Point mutations in a minibinder against a Methylobacterium bacteriophage protein

The site on this bacteriophage protein from Methylobacterium poses a problem of mixed chemistry. Its helices and an adjoining loop present leucine, phenylalanine and alanine, interspersed with glutamine, serine and arginine, so a binder has to cover nonpolar surface while leaving polar groups with partners or access to water.

Target sequence: MAEFEVDGQTYRSGRMNARTQFHVLRRMAPILGPLQSLAANQGGANALPVFADAIGGLSDEATDYILDHCLAVVERKQGEAWARIKPPNVGALMFQDIDLMAMLQIAAHVLRDNYSELFQRGLAGLSGGATAST

Starting minibinder, 75 residues: ETYREEYDRLSPEQKVLVFALGPQGSPEFEDLAYELEDILFGGDEEASEEKVERFKRRFRRVWREVERFFDRLLQ

Predicted structure:
């Protein structure tokens, strides 16, 4: 699991299962190009608000799906133990100090970590001379 | 054979790439989508390992730019 810090708290993210990664990707795809373009033009100190605007441009269903599934694989460190921040079938986060921007940062950690591997596997799927015609 | 039937025969891994490169506002993603379509649906008995490896290198470079955006967001 990858550990990271947001607003002075330590989190760790697990891996979404492959079916979840695919359905989250379907909802993320419309913003991947815009995010790449902003990175090429130097996103700088405004990266988090830009990410927030991109996510906010999606439908409510897509935004909720992405956030719910990203947050579902995240735990926060509490002393020497780890506690889930969004247990299954719970409508709210277990920690009230997680505001919107912290939530988006946590989700971004999950997305970056989960998709690097997925795309490497996708690229490997092109090996052996892709053939689509008869 | 229709475009839909060709798409349905793709492996799950290949579908991931098609979804990631879908209609987007980035010229680099549109260029990659065009190359991917050529690899997957062009007269591909001529598709070389060279063409596939070139696509992979370009995809990784573009994806690294997306990862740099996340790195700035997450620092």

The binder meets the target mainly through helices 2 and 4, with further contacts from helix 3 and the loop before it. All structures and effects on binding described here are computed from predictions of the complex, and none is measured. Each mutant is made from, and compared with, the best design so far, called the template.

Mutant 1. Q24L replaces a binder loop glutamine that hydrogen-bonds to the backbone of target Ala29. The prediction makes Q24L a loser for binding, and the starting design remains the template. The mutant cannot be placed reliably on the target. A leucine side chain forms no hydrogen bonds, so the loop may lose an anchor.

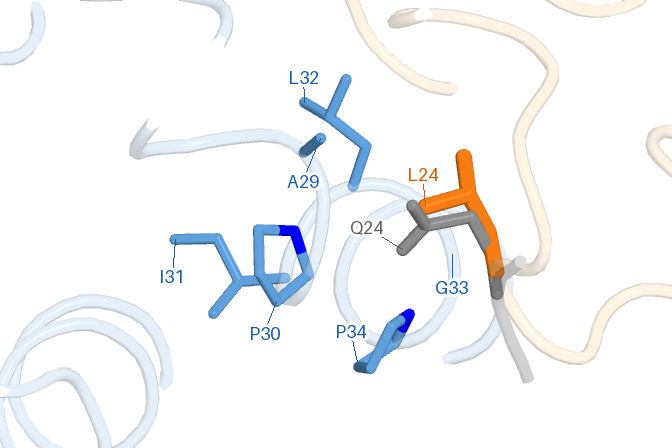
Q24L near target Ala29, Pro30 and Gly33, with the old side chain in gray, the new one in orange and target residues in blue. Each close-up shows one of several predicted models, with close polar atoms joined by dashes; only those that persist from model to model count as bonds in the text.

Mutant 2. R72Y changes a helix 4 arginine that only grazes target Ala39, Gln42, Gly43 and Ala47. Introducing it gives no appreciable shift in predicted binding, and it is not kept. Tyr72 lies against target Gly43 and Gly44, a contact that is probably too peripheral to matter.

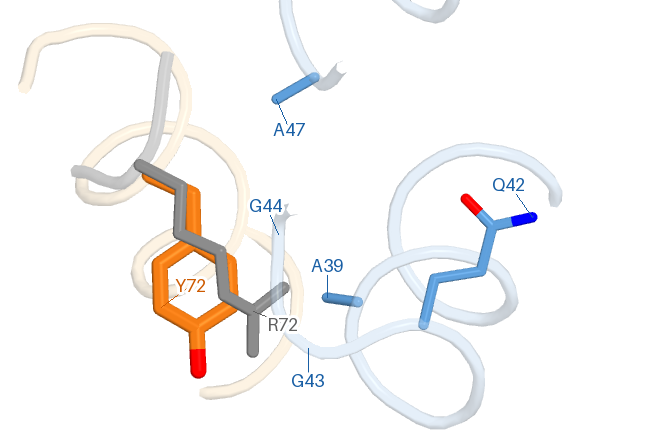
R72Y with target Ala39, Gln42, Gly43, Gly44 and Ala47.

Mutant 3. I39V shortens a helix 3 isoleucine that has no consistent contact with the target. The computed change in binding is negligible, and the template stands. Val39 does meet target Leu126, but exchanging similar branched side chains at the margin apparently adds little.

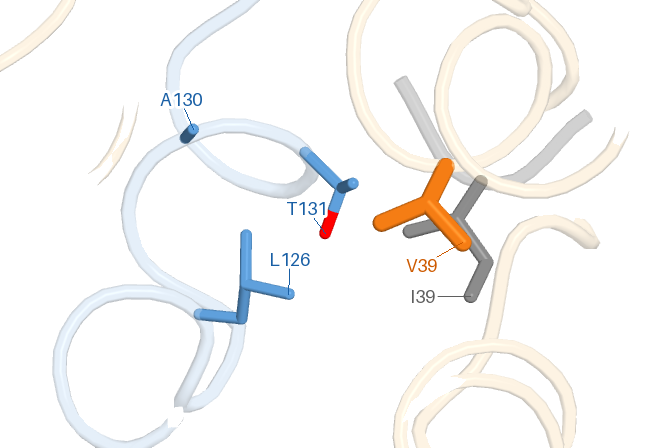
I39V with target Leu126, Ala130 and Thr131.

Mutant 4. E28D removes a methylene from a helix 3 glutamate that brushes target Gln36. The mutant's engagement with the target is predicted to intensify, and it becomes the template. Asp28 hydrogen-bonds to target Gln36, plausibly because the shorter side chain holds its carboxylate in place more readily. Elsewhere, binder Pro23 gains contact with target Pro30, and binder Leu74 exchanges target Gln105 for Arg112.

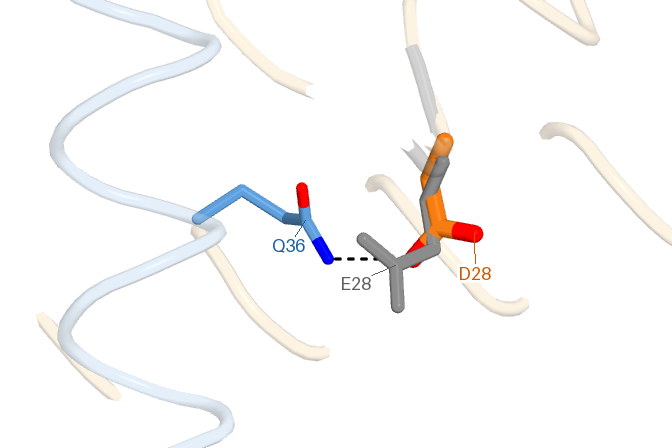
E28D with target Gln36.

Mutant 5. A20F puts an aromatic ring on helix 2, where alanine rests against target Phe119. It ranks as a heavy loser for predicted binding and is discarded. No dependable model of the complex emerges. The space beside target Phe119 probably fits a methyl group, whereas a ring would push the helices apart.

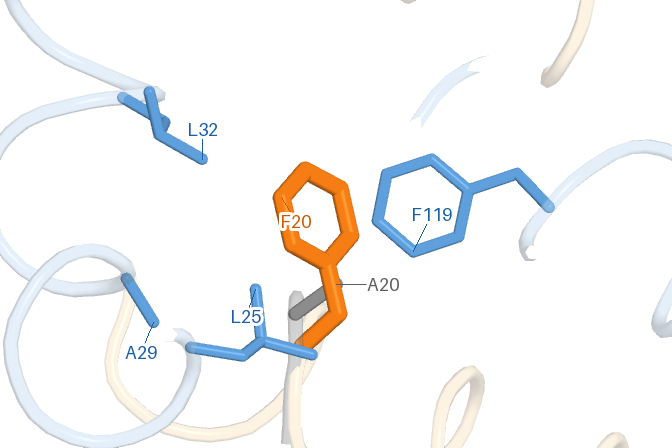
A20F with target Leu25, Ala29, Leu32 and Phe119.

Mutant 6. S26T adds a methyl group to a binder loop serine that touches target Gly33 and hydrogen-bonds to Gln36. The result is a decline in modelled binding, so serine stays. Thr26 keeps the glycine contact but loses the hydrogen bond, suggesting that branching turns the hydroxyl away from its partner.

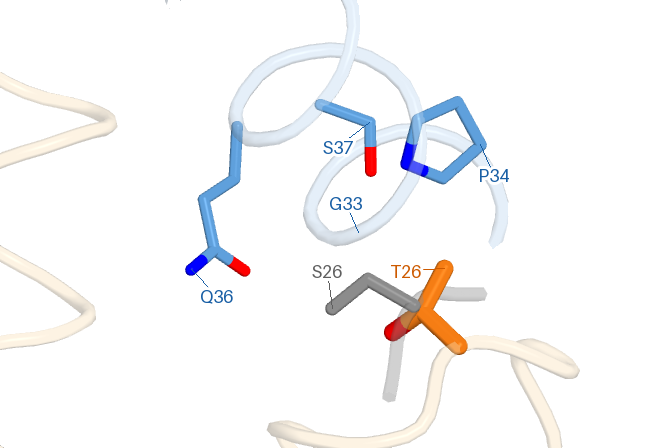
S26T with target Gly33, Pro34, Gln36 and Ser37.

Mutant 7. F69M replaces a helix 4 phenylalanine seated among target Leu35, Ala39, Ala47, Val50 and Phe51. The predicted effect on binding is a decrease, and the template is unchanged. The bound arrangement becomes uncertain. Methionine is also nonpolar, but its flexible chain probably fills this patch less well than a broad, rigid ring.

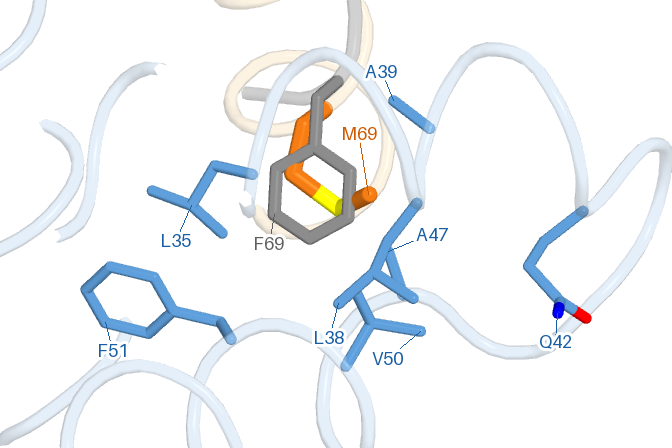
F69M with target Leu35, Ala39, Ala47, Val50 and Phe51.

Mutant 8. L17D places a carboxylate on helix 2, where leucine contacts target Gly122, Leu123 and Leu126. Engagement with the target is expected to fade sharply, and leucine is retained. The prediction settles on no trustworthy placement, plausibly because aspartate would have to shed water against a nonpolar surface with no countercharge.

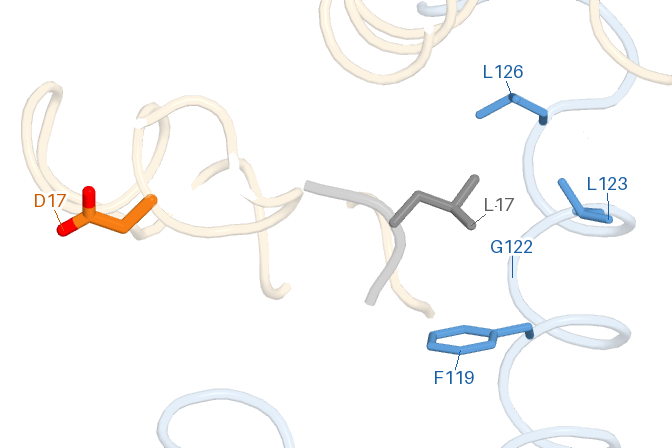
L17D with target Phe119, Gly122, Leu123 and Leu126.

Mutant 9. G25P substitutes proline for a binder loop glycine in glancing contact with target Gly33 and Pro34. The calculation marks it a loser for binding, and it is dropped. Its contacts cannot be assigned with confidence. Proline restricts the backbone and may distort the loop that presents binder Gln24 and Ser26.

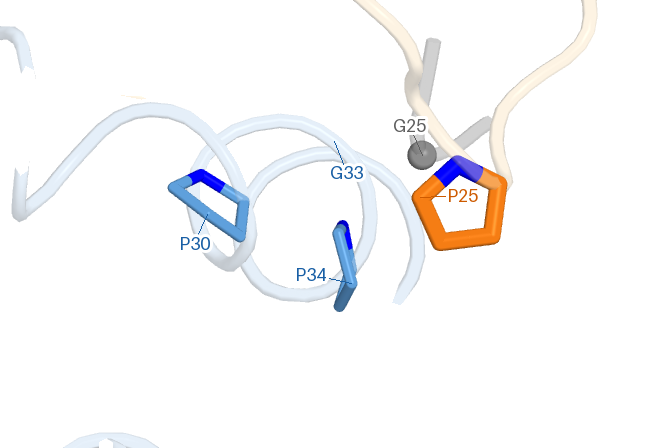
G25P with target Pro30, Gly33 and Pro34.

Mutant 10. L73R changes a helix 4 leucine surrounded by target Ala47, Leu48, Phe51, Gln105 and Ala108. Introducing arginine brings a steep decline in predicted binding, and the template stands. The complex is no longer well defined. A long, charged side chain is probably a poor match for this largely nonpolar pocket.

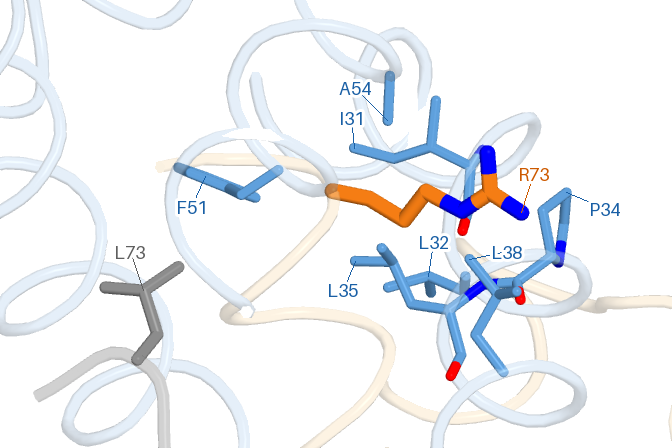
L73R with target Leu32, Leu35, Leu38 and Phe51.

Mutant 11. L73V puts a smaller, branched residue in place of the same leucine, again facing target Ala47, Leu48, Phe51, Gln105 and Ala108. The computed change in binding is an increase, and the template becomes E28D/L73V. Val73 keeps all these neighbors and adds a backbone hydrogen bond to target Gln105. Binder Phe70 gains target Leu111, while binder Leu74 regains target Gln105 and leaves Ala108 and Arg112. Taken with L73R, this suggests that a compact nonpolar residue lets the helix end settle better.

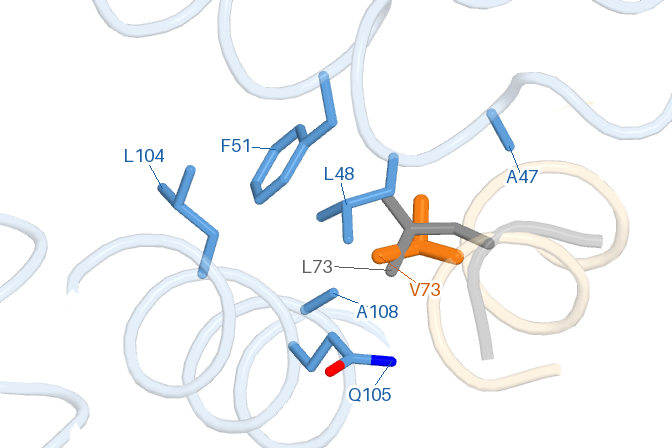
L73V with target Ala47, Leu48, Phe51, Gln105 and Ala108.

Mutant 12. F70E replaces a helix 4 ring that lies against target Phe51, Ala108, Leu111 and Arg112. The mutant's modelled engagement weakens greatly, and it is set aside. No reliable binding geometry is found. Glutamate could in principle pair with target Arg112, but that seems unlikely to repay the loss of nonpolar packing.

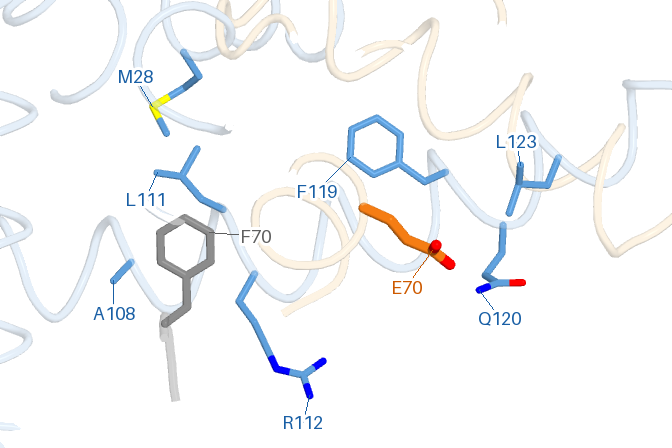
F70E with target Ala108, Leu111 and Arg112.

Mutant 13. L40M alters a helix 3 leucine that only skims target Leu126. By prediction it is a loser for binding by a wide margin, and leucine stays. Met40 makes the same faint contact, while binder Phe19 loses target Leu25 and binder Leu74 gains target Ala108. These modest shifts do not explain so large a drop.

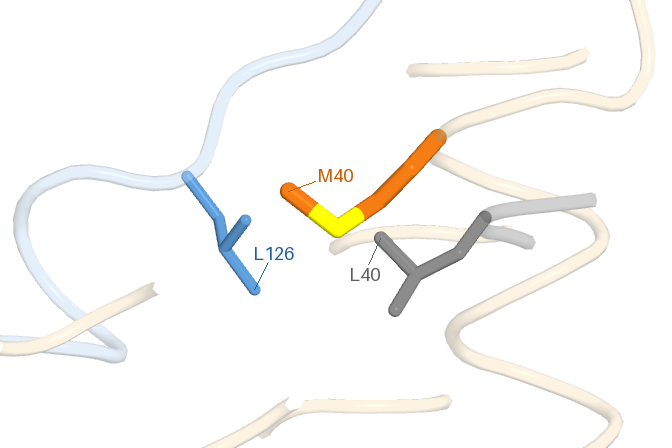
L40M with target Leu126.

Mutant 14. V16A trims a helix 2 valine that contacts target Phe22, Leu118 and Phe119. Introducing it improves predicted binding, making V16A/E28D/L73V the template. Ala16 still touches target Phe22 and Leu118, and binder Leu17 takes up the contact with target Phe119. Binder Glu13 now reaches target Leu118 and forms a salt bridge with Arg121. The smaller side chain may allow helix 2 to sit closer.

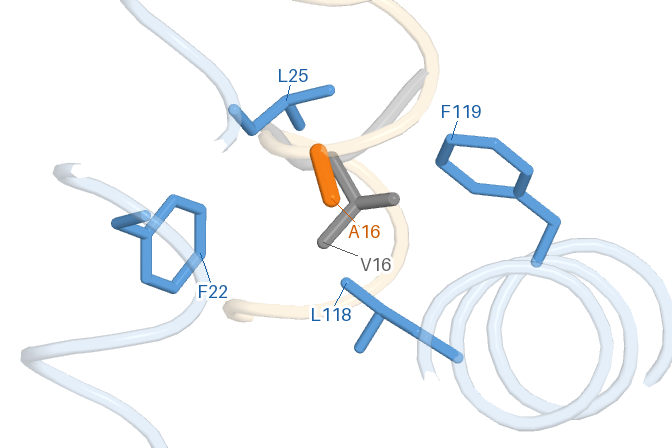
V16A with target Phe22, Leu25, Leu118 and Phe119.

Mutant 15. V66I enlarges a helix 4 valine that rests against target Gln36. The predicted change in binding is essentially nil, so valine is kept. Ile66 reaches target Leu32 as well as Gln36, suggesting that there is room for another carbon but little reward for it.

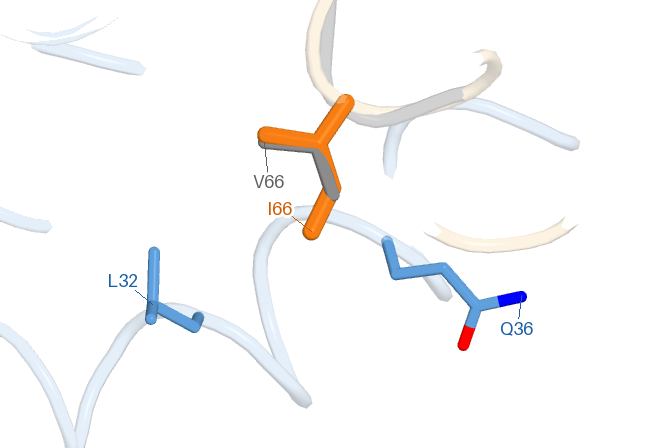
V66I with target Leu32 and Gln36.

Mutant 16. K56Y replaces a helix 4 lysine that lies along target Leu123 and hydrogen-bonds to its backbone. Engagement is predicted to fall steeply, and the template is unchanged. The mutant's position on the target is unresolved. Lysine offers a slender nonpolar stem and an amine suited to a backbone carbonyl, a geometry that tyrosine probably cannot reproduce.

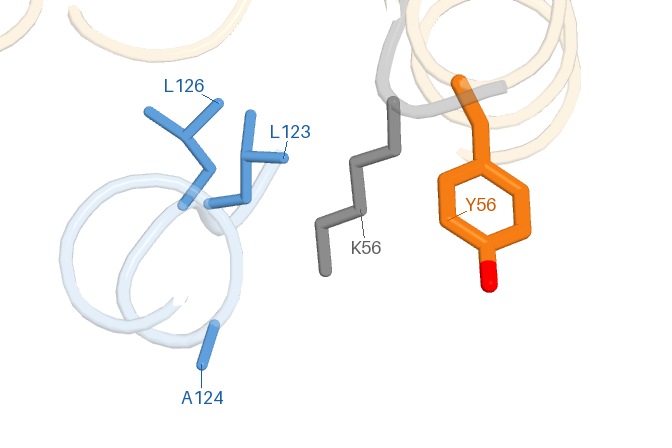
K56Y with target Leu123, Ala124 and Leu126.

Mutant 17. F19V removes a helix 2 ring that contacts target Phe22, Leu25 and Arg26. It counts as a winner for predicted binding and joins the template. Val19 touches the same residues, so the contacts alone do not explain the gain. As with V16A, less bulk may ease the fit of helix 2.

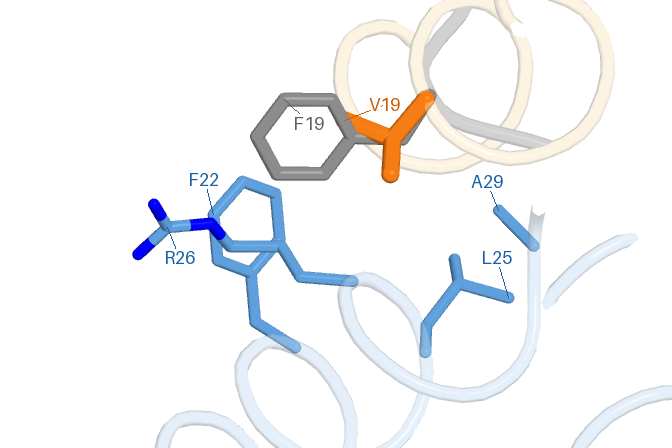
F19V with target Phe22, Leu25, Arg26 and Ala29.

Mutant 18. V66I is made on the template that now carries F19V, where binder Val66 still touches target Gln36. Introducing it again produces no clear shift in computed binding, and it is not adopted. Ile66 adds the same contact with target Leu32, which appears dispensable in both backgrounds.

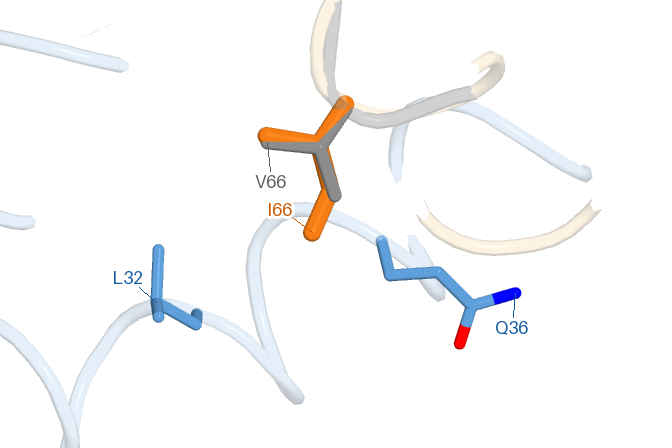
V66I with target Leu32 and Gln36.

The best design is V16A/F19V/E28D/L73V, whose predicted binding is far better than that of the starting design and whose interface is modelled with confidence.

Final sequence: ETYREEYDRLSPEQKALVVALGPQGSPDFEDLAYELEDILFGGDEEASEEKVERFKRRFRRVWREVERFFDRVLQ

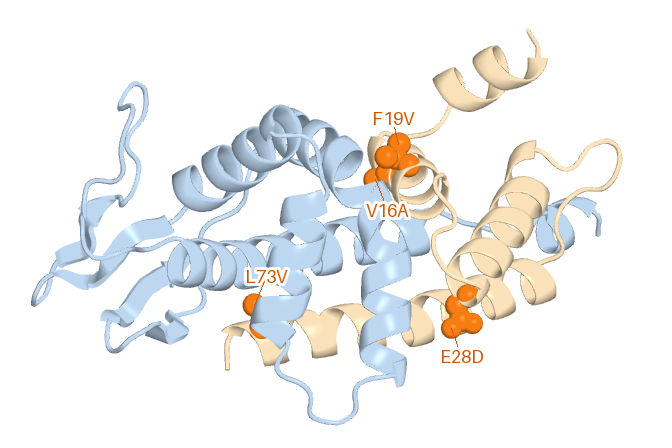
The whole final complex, with the target in pale blue, the binder in pale orange and the side chains that differ from the start as orange spheres.

The predictions favor nonpolar side chains sized to each part of this target. On binder helix 2, these are small residues, Ala16, Val19 and Ala20, facing target Phe22, Leu25, Leu118 and Phe119, together with binder Leu17 beside target Leu123. On helix 4, they are the rings of Phe69 and Phe70 and the compact Val73, all gathered around target Phe51.

The favored polar residues are those with suitable reach: binder Ser26 and Asp28 for target Gln36, and binder Lys56 for the backbone around target Leu123. The binder loop also fares better with Gln24 than leucine and with Gly25 than proline.

The predictions argue against charge at binder positions 17, 70 and 73, aromatic bulk at 20 and 56, threonine at 26, and methionine at 69 or, for unclear reasons, at 40. Added contacts at 39, 66 and 72 bring no evident benefit. Every retained mutation shortens a side chain while preserving its nonpolar or acidic character, which suggests that close fit matters more here than added bulk.